# Side-chain swaps in a minibinder for a Clan AA aspartic protease

The target was a Clan AA aspartic protease from a Rubrobacteraceae bacterium.

Target sequence: MRGRVVADGTEAVLSLGVFDPGRGGGQANVRAVIDTGFTGHVTLPPRVVRSLALPDLGSEELMLADGSTEIASVHRATVEWHGRPRTVPALAIGGDPLVGMALLAGSRLVMDAVPGGEGVIEER

Starting binder: RRVLELPLSLADLERFARAALPGRRVRIEVDVVDAYVLFTDERGNQWDLADVADRYAERMGDERARRDAAEYLAALREFAEANR

The two are predicted to dock like this:
């Protein structure tokens, strides 16, 4: 999977296909930030969760980097990962969608840490 | 309650490299199969995360870098192992 390094040279982004195959609904393509510091699979903004009517799996209390806590709803999402569907838990959190370590497991991230550099996620 | 974040992000890895390897154009690899982080410059010289964090800690007077790097690598191993 291919992405681009953002203007500050520290993050890579990629286009991530998101859908729910059990519903016959549409697909969304989101610009996701690859975040090796995020422990989960993915985060999605609530508008995407609603638009795709992703099934609610409950809520989860999360500890953020600043020590504060928030409650986020968890939803079943299917993403296109290395050319195949992969069903994962997604956190409904505003802001940029994230791809985290739980999804990156089994892959290698290679990033040229320069503005406009290439970011690649290789299946291993 | 679930911990959302690891001690280092990709931005932190870049920050470490910038201070530890000044003036170099760096490629960063994070491998979640063999559980390593590798930094390669434009000439092909390579450093692992332990080396970069050690140099960062010395140059910036920040001992936390060594601990954060060790914890990050331990977490990387756990994610890699859980995927098998």
């Amino acid at each position: 999977m291919r992405g681009r390094v953002v203007a500050d040279g520290t993050e890579a982004v990629l286009s991530l296909g998101v859908f729910d195959p059990g519903r016959g609904g549409g697909q969304a393509n989101v610009r996701a930030v690859i975040d090796t510091g995020f422990t989960g699979h993915v985060t999605l903004p609530p508008r995407v969760v609603r638009s795709l009517a992703l099934p609610d799996l409950g809520s989860e209390e999360l500890m953020l980097a600043d020590g504060s806590t928030e409650i986020a709803s968890v939803h079943r999402a299917t993403v296109e990962w290395h050319g195949r569907p992969r069903t994962v838990p997604a956190l409904a959190i505003g802001g940029d969608p994230l791809v985290g370590m739980a999804l990156l497991a089994g892959s290698r991230l290679v990033m040229d840490a320069v503005p406009g550099g290439e970011g690649v996620i290789e299946e291993r | 309650r679930r911990v959302l974040e690891l001690p280092l992000s990709l931005a932190d890895l870049e920050r470490f490299a910038r201070a530890a390897l000044p003036g170099r154009r760096v490629r960063i690899e994070v491998d979640v199969v063999d559980a390593y982080v590798l930094f390669t410059d434009e000439r092909g010289n390579q450093w692992d995360l332990a080396d970069v964090a050690d140099r960062y800690a010395e140059r910036m007077g920040d001992e936390r870098a060594r601990r954060d790097a060790a914890e990050y690598l331990a977490a990387l191993r756990e994610f890699a192992e859980a995927n098998r």

All structures and outcomes here were computed, with nothing measured in a laboratory.

## L to N at position 4, R to E at position 18

The binder's loop residue L4 packed against target F38 and hydrogen-bonded to T39 and M63; its helical R18 grazed target D8. The model suggested that these swaps left affinity unchanged, so the starting design remained the baseline. N4 only brushed target G37 and E18 had no steady partner, suggesting that the old contacts were dispensable.

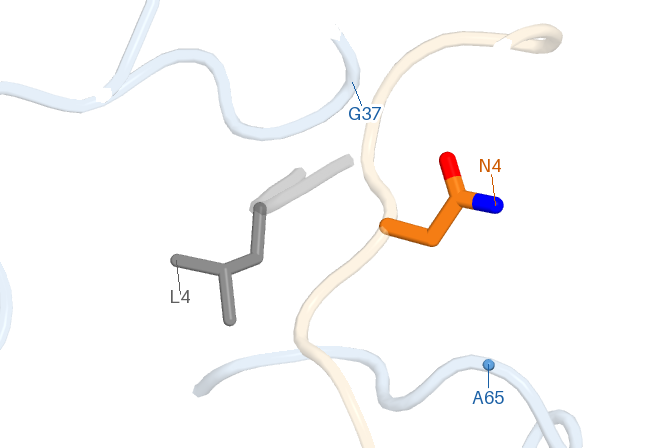
L to N at position 4 near target G37 and A65, with the old binder overlaid on the new pose (old side chain gray, new orange, target blue). Each close-up shows one of several predicted models, with close polar atoms joined by dashes; the discussion ignores those that don't recur across predictions.

## V to I at position 30, V to R at position 33

The binder's strand residue V30 paired backbones with target L109, and its loop residue V33 lay against target G106 and R124. The modeled complex indicated looser binding, and the candidate was dropped. I30 added packing on target T36 and L109, but R33 put a positive charge beside target R124, where repulsion may have outweighed it.

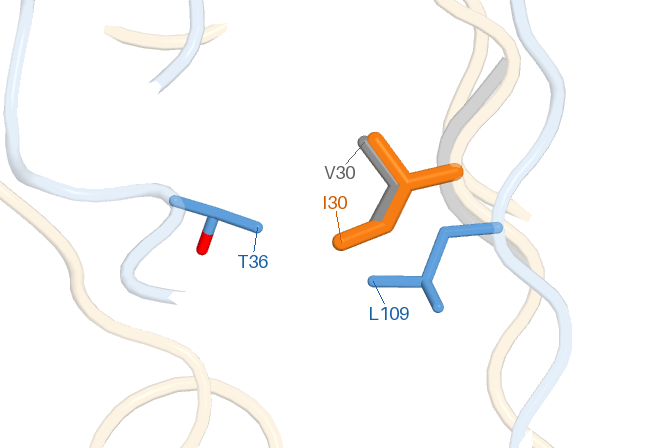
V to I at position 30, with target T36 and L109.

## L to Y at position 4, E to D at position 14

Binder L4 rested on target F38, and the helical E14 on target T10. This candidate was predicted to bind about as well as the baseline, which stayed. Both new residues made only glancing contacts, again suggesting tolerance at position 4.

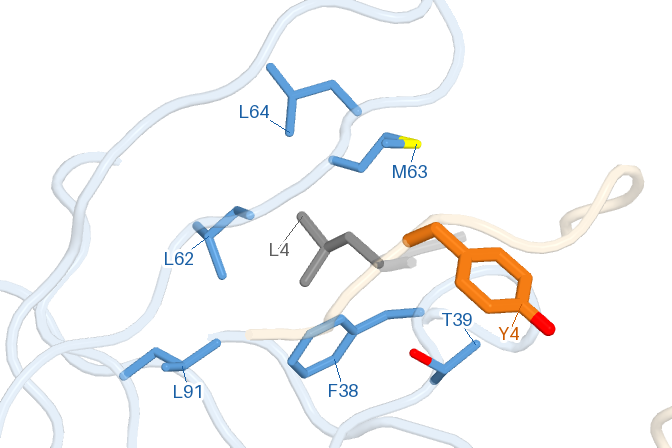
L to Y at position 4, with target F38, T39 and M63.

## V to S at position 32

The binder's loop residue V32 nestled against target M101, L104 and A105. In the prediction, the swap seemed to hurt binding and was rejected. S32 hydrogen-bonded to the target backbone at L104, G106 and S107, which apparently could not replace nonpolar packing.

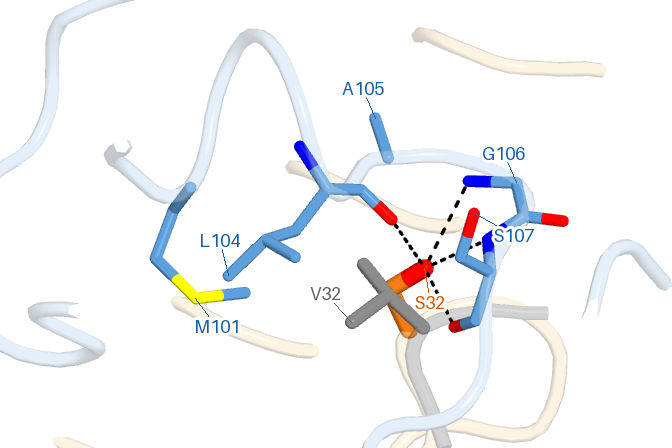
V to S at position 32, with target M101 and L104 through S107.

## L to S at position 6, D to Y at position 31

The binder's loop residue L6 packed on target G37 and T39, while D31, on its first strand, formed a salt bridge with target R124. The model put affinity far lower, and the baseline stood. S6 barely reached the target; Y31 hydrogen-bonded to target R108 but lost the bridge. Either loss could have mattered.

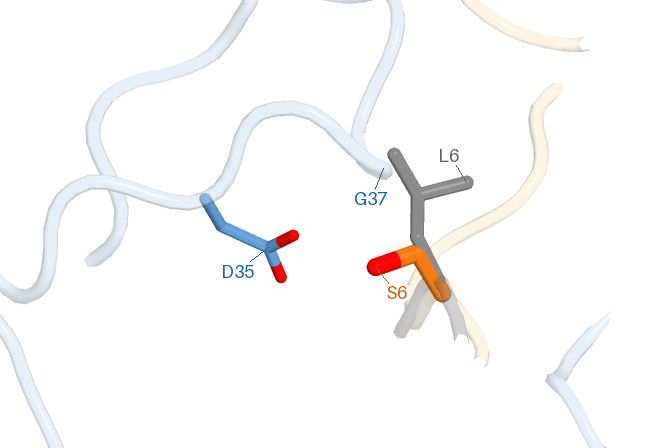
L to S at position 6 near target D35 and G37, with the old binder overlaid on the new pose.

## L to F at position 4, V to F at position 32

Binder L4 touched target F38, and V32 touched target M101, L104 and A105. The modeled complex showed no real change in binding, so neither swap was kept. The pose shifted and F4 made little contact, but F32 still packed on target M101 and L104, probably preserving the nonpolar contact.

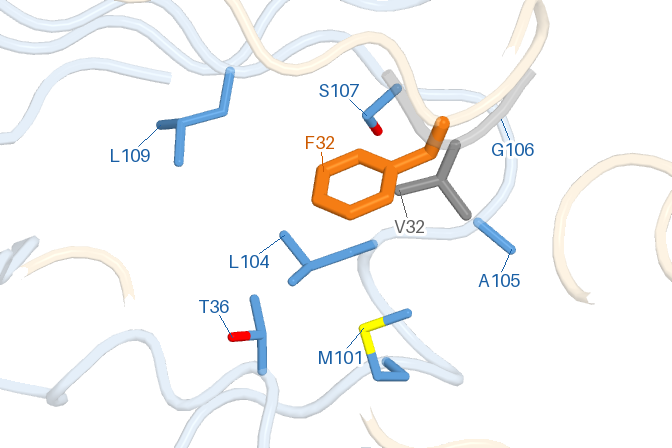
V to F at position 32, with target M101, L104 and S107.

## F to D at position 79

F79, on the binder's third helix, covered target T39, M101 and A102. The candidate was expected to bind less avidly and was discarded. D79 only skimmed target M101; a short, charged side chain probably suited this largely nonpolar patch poorly.

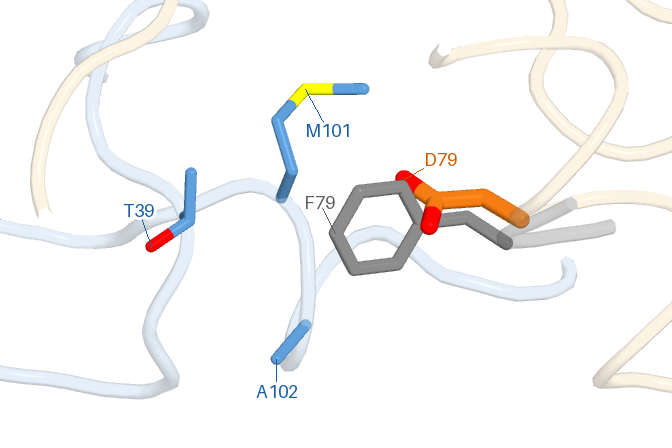
F to D at position 79, with target T39, M101 and A102.

## V to R at position 32, Y to V at position 36

Binder V32 occupied the patch around target L104, and Y36, on the second strand, hydrogen-bonded to target R108. These swaps seemed to hurt predicted binding severely and were rejected. No reliable pose emerged. A charge in the nonpolar patch was a plausible cause, though the swaps could not be separated.

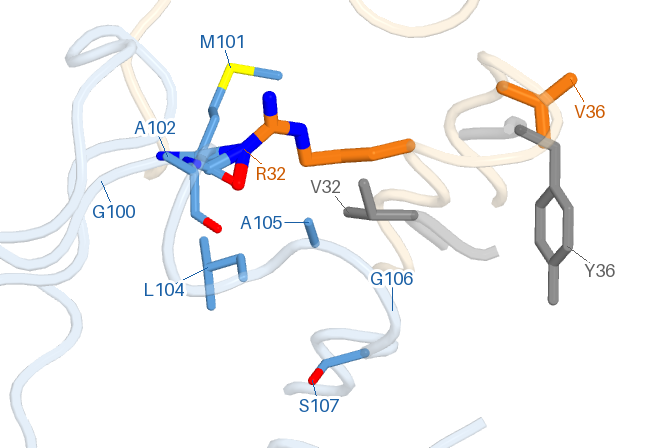
V to R at position 32 and Y to V at position 36, with target M101, L104 and A105.

## F to M at position 79

Binder F79 lay across target T39, M101 and A102. The model left affinity about where it was, and the baseline was retained. M79 still packed on target T39 and M101, suggesting that an aromatic ring was unnecessary.

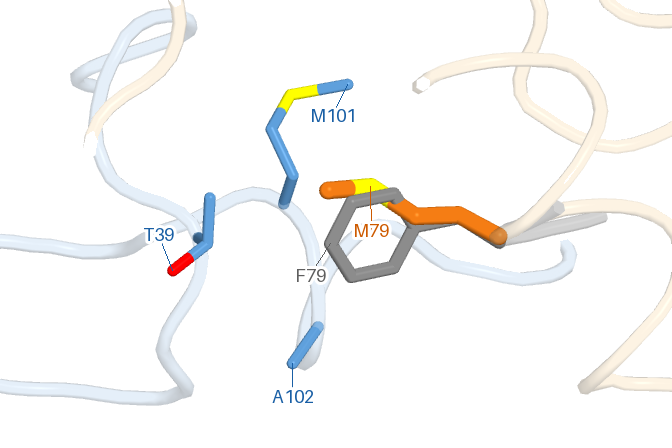
F to M at position 79, with target T39, M101 and A102.

## D to A at position 31

Binder D31 leaned on target R108 and paired with R124. The modeled complex pointed to much looser binding, and the swap was dropped. A31 still touched target R108 but could form no salt bridge. That charge pair was probably a key anchor, and its loss could also explain the earlier tyrosine candidate.

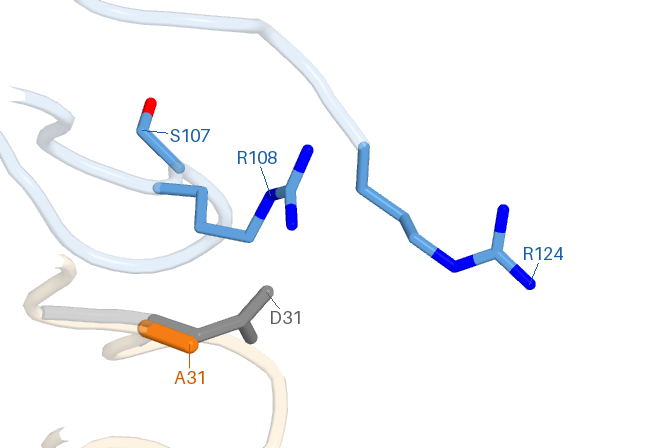
D to A at position 31, with target R108 and R124.

## S to Q at position 9

The binder's loop residue S9 grazed target D35, T36 and G37. The candidate was predicted to match the baseline, which stayed. Q9 made the same faint contacts, so this side chain probably contributed little.

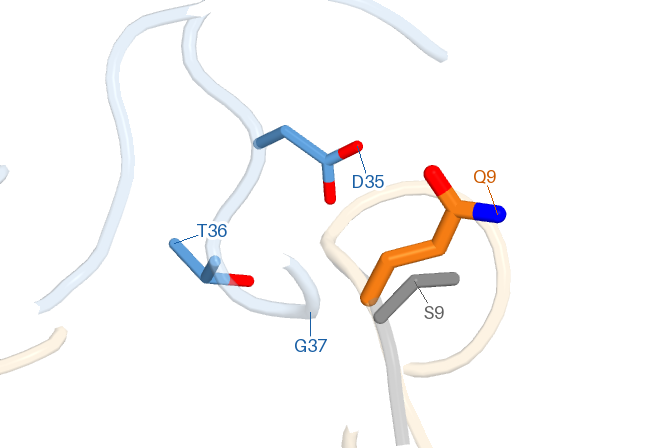
S to Q at position 9, with target D35, T36 and G37.

## L to F at position 10, F to W at position 79

L10, on the binder's first helix, packed on target L109 and M111, and F79 on target T39, M101 and A102. The swaps appeared to hurt computed binding and were not kept. Both larger rings retained those partners, and F10 added target A12. Crowding was possible, but the contacts gave no clear explanation.

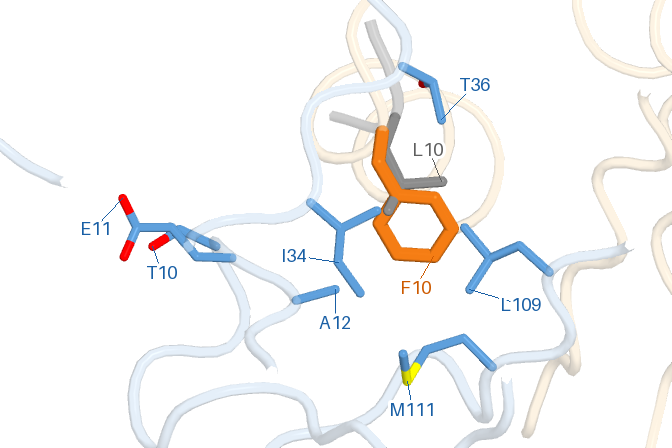
L to F at position 10, with target A12, L109 and M111.

## R to G at position 1

The binder's terminal R1 touched target T69 and formed a salt bridge with E61. The model suggested higher affinity, and this candidate became the baseline. G1 scarcely touched target E61, while binder Y72 gained a hydrogen bond to the backbone of target T36. That bond had also appeared in neutral candidates, so the contacts did not explain the gain.

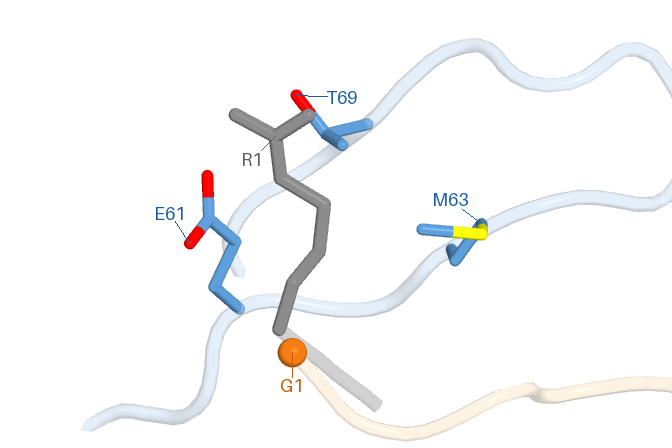
R to G at position 1, with target E61, M63 and T69.

## E to L at position 14, V to I at position 30

Binder E14 rested on target T10, while V30 touched target T36 and paired backbones with L109. The modeled complex indicated tighter binding, and both swaps entered the baseline. L14 packed on target V5, E11 and A113, and I30 added packing on L109. More nonpolar contact, with one less acid near target E11, probably helped, although neither swap was tested alone.

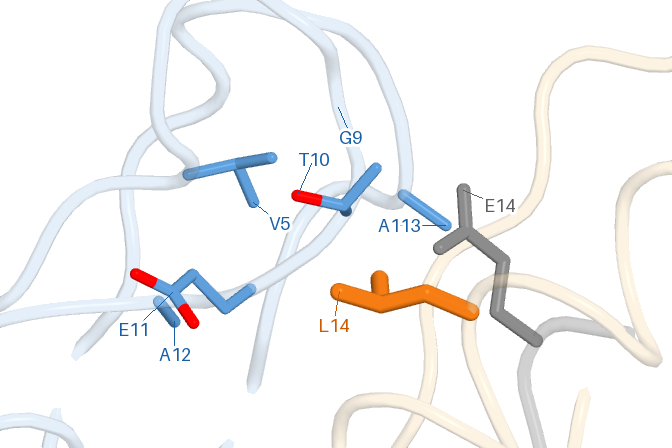
E to L at position 14, with target V5, T10, E11 and A113.

## L to I at position 10, E to Q at position 29

Binder L10 now packed on target I34, T36 and L109, and the strand residue E29 formed a salt bridge with target R108. The candidate was expected to bind less avidly and was set aside. I10 traded target I34 and L109 for E11 and M111, and Q29 lost the bridge. Either change might have been responsible.

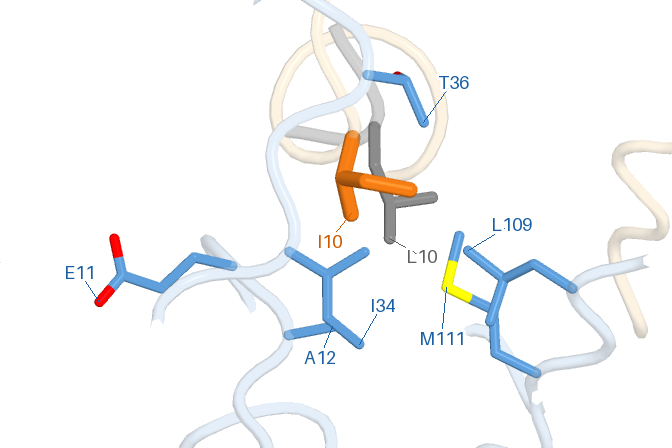
L to I at position 10, with target E11, I34, T36, L109 and M111.

## L to N at position 6

Binder L6 packed on target G37 and T39. The swap seemed to weaken predicted binding, so the baseline stood. N6 gained a hydrogen bond to the backbone of target T36 but lost T39, and binder L4 lost packing on target F38 and L64. Leucine may have helped seat the whole loop.

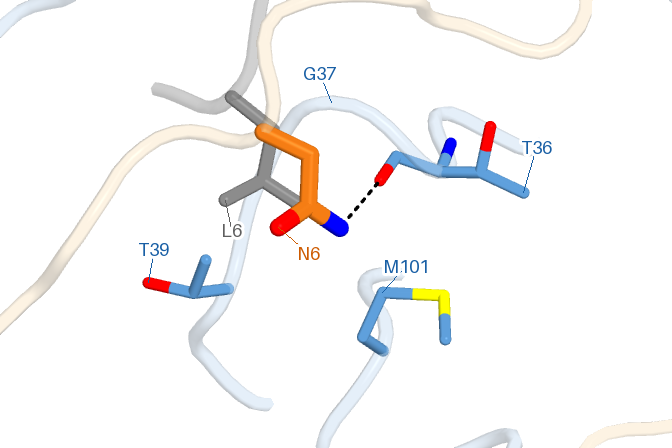
L to N at position 6, with target T36, G37 and T39.

## V to N at position 33

Binder V33 lay against target G106 and R124. The model suggested unchanged affinity, and the swap was not adopted. N33 hydrogen-bonded to the target backbone at G106 and S107 and still touched R124, apparently an even exchange that avoided arginine's like charge.

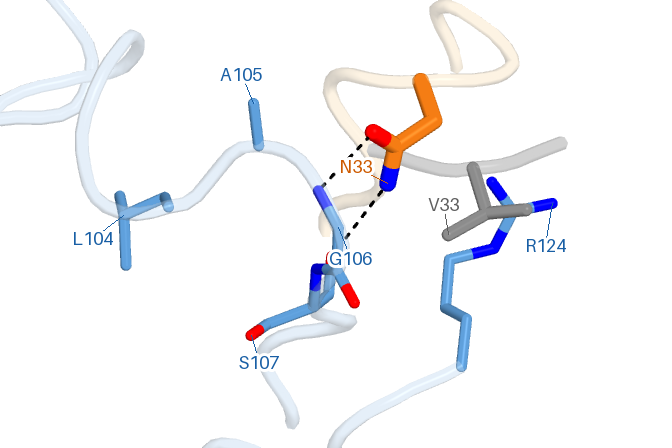
V to N at position 33, with target G106, S107 and R124.

## L to T at position 10, F to Q at position 79

Binder L10 contacted target I34, T36 and L109, and F79 covered target T39, M101 and A102. Binding in the modeled complex was about the same, and the baseline stayed. T10 hydrogen-bonded to target I34 and T36, while Q79 packed on target M101, A102 and A105. Uncharged polar residues seemed acceptable here when they found substitute contacts.

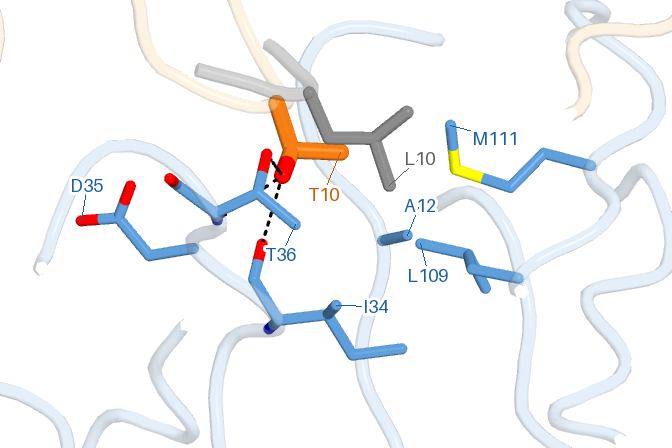
L to T at position 10, with target I34, T36 and M111.

## G to I at position 1

Binder G1 barely met target E61. The candidate was predicted to bind about as well as the baseline and was not kept. I1 packed on target E61 without benefit, suggesting that the earlier gain came from removing arginine more than from adding glycine.

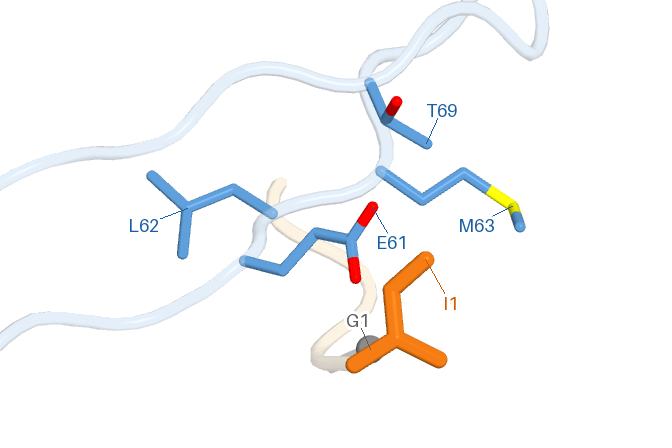
G to I at position 1, with target E61.

## What the target favored

The best design carried R to G at position 1, E to L at position 14 and V to I at position 30. It was predicted to bind far better than the starting design.

Final binder: GRVLELPLSLADLLRFARAALPGRRVRIEIDVVDAYVLFTDERGNQWDLADVADRYAERMGDERARRDAAEYLAALREFAEANR

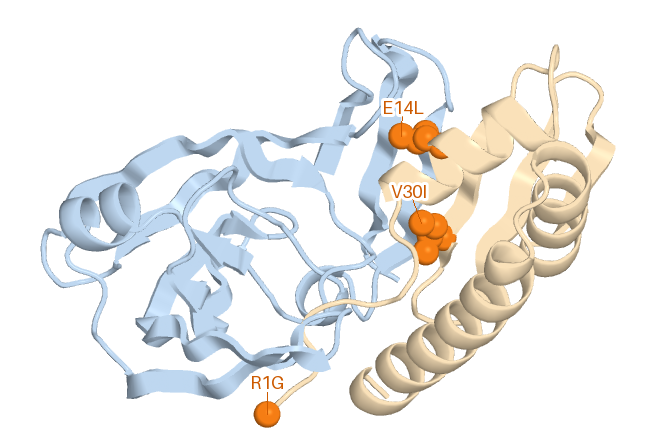
The final complex, with the target pale blue, the binder pale orange and the changed side chains as orange spheres.

The binder's first strand paired with target L109 through A113, and its opening loop ran along target G37, T39 and M63. On this framework, the predictions most clearly favored an acid at binder position 31, facing target R124. They also favored nonpolar side chains at binder position 32, against target M101 and L104, and at position 6, against target T39. L14 and I30 were favored as a pair.

Binder position 79 accepted uncharged F, M or Q, the last tested only alongside T10, while positions 4 and 9 appeared permissive. The predictions argued against arginine at position 1, aspartate at 79 and serine at 32. Paired swaps cast less certain doubt on arginine at 32 or 33, larger rings at 10 and 79, and losing the acid at 29.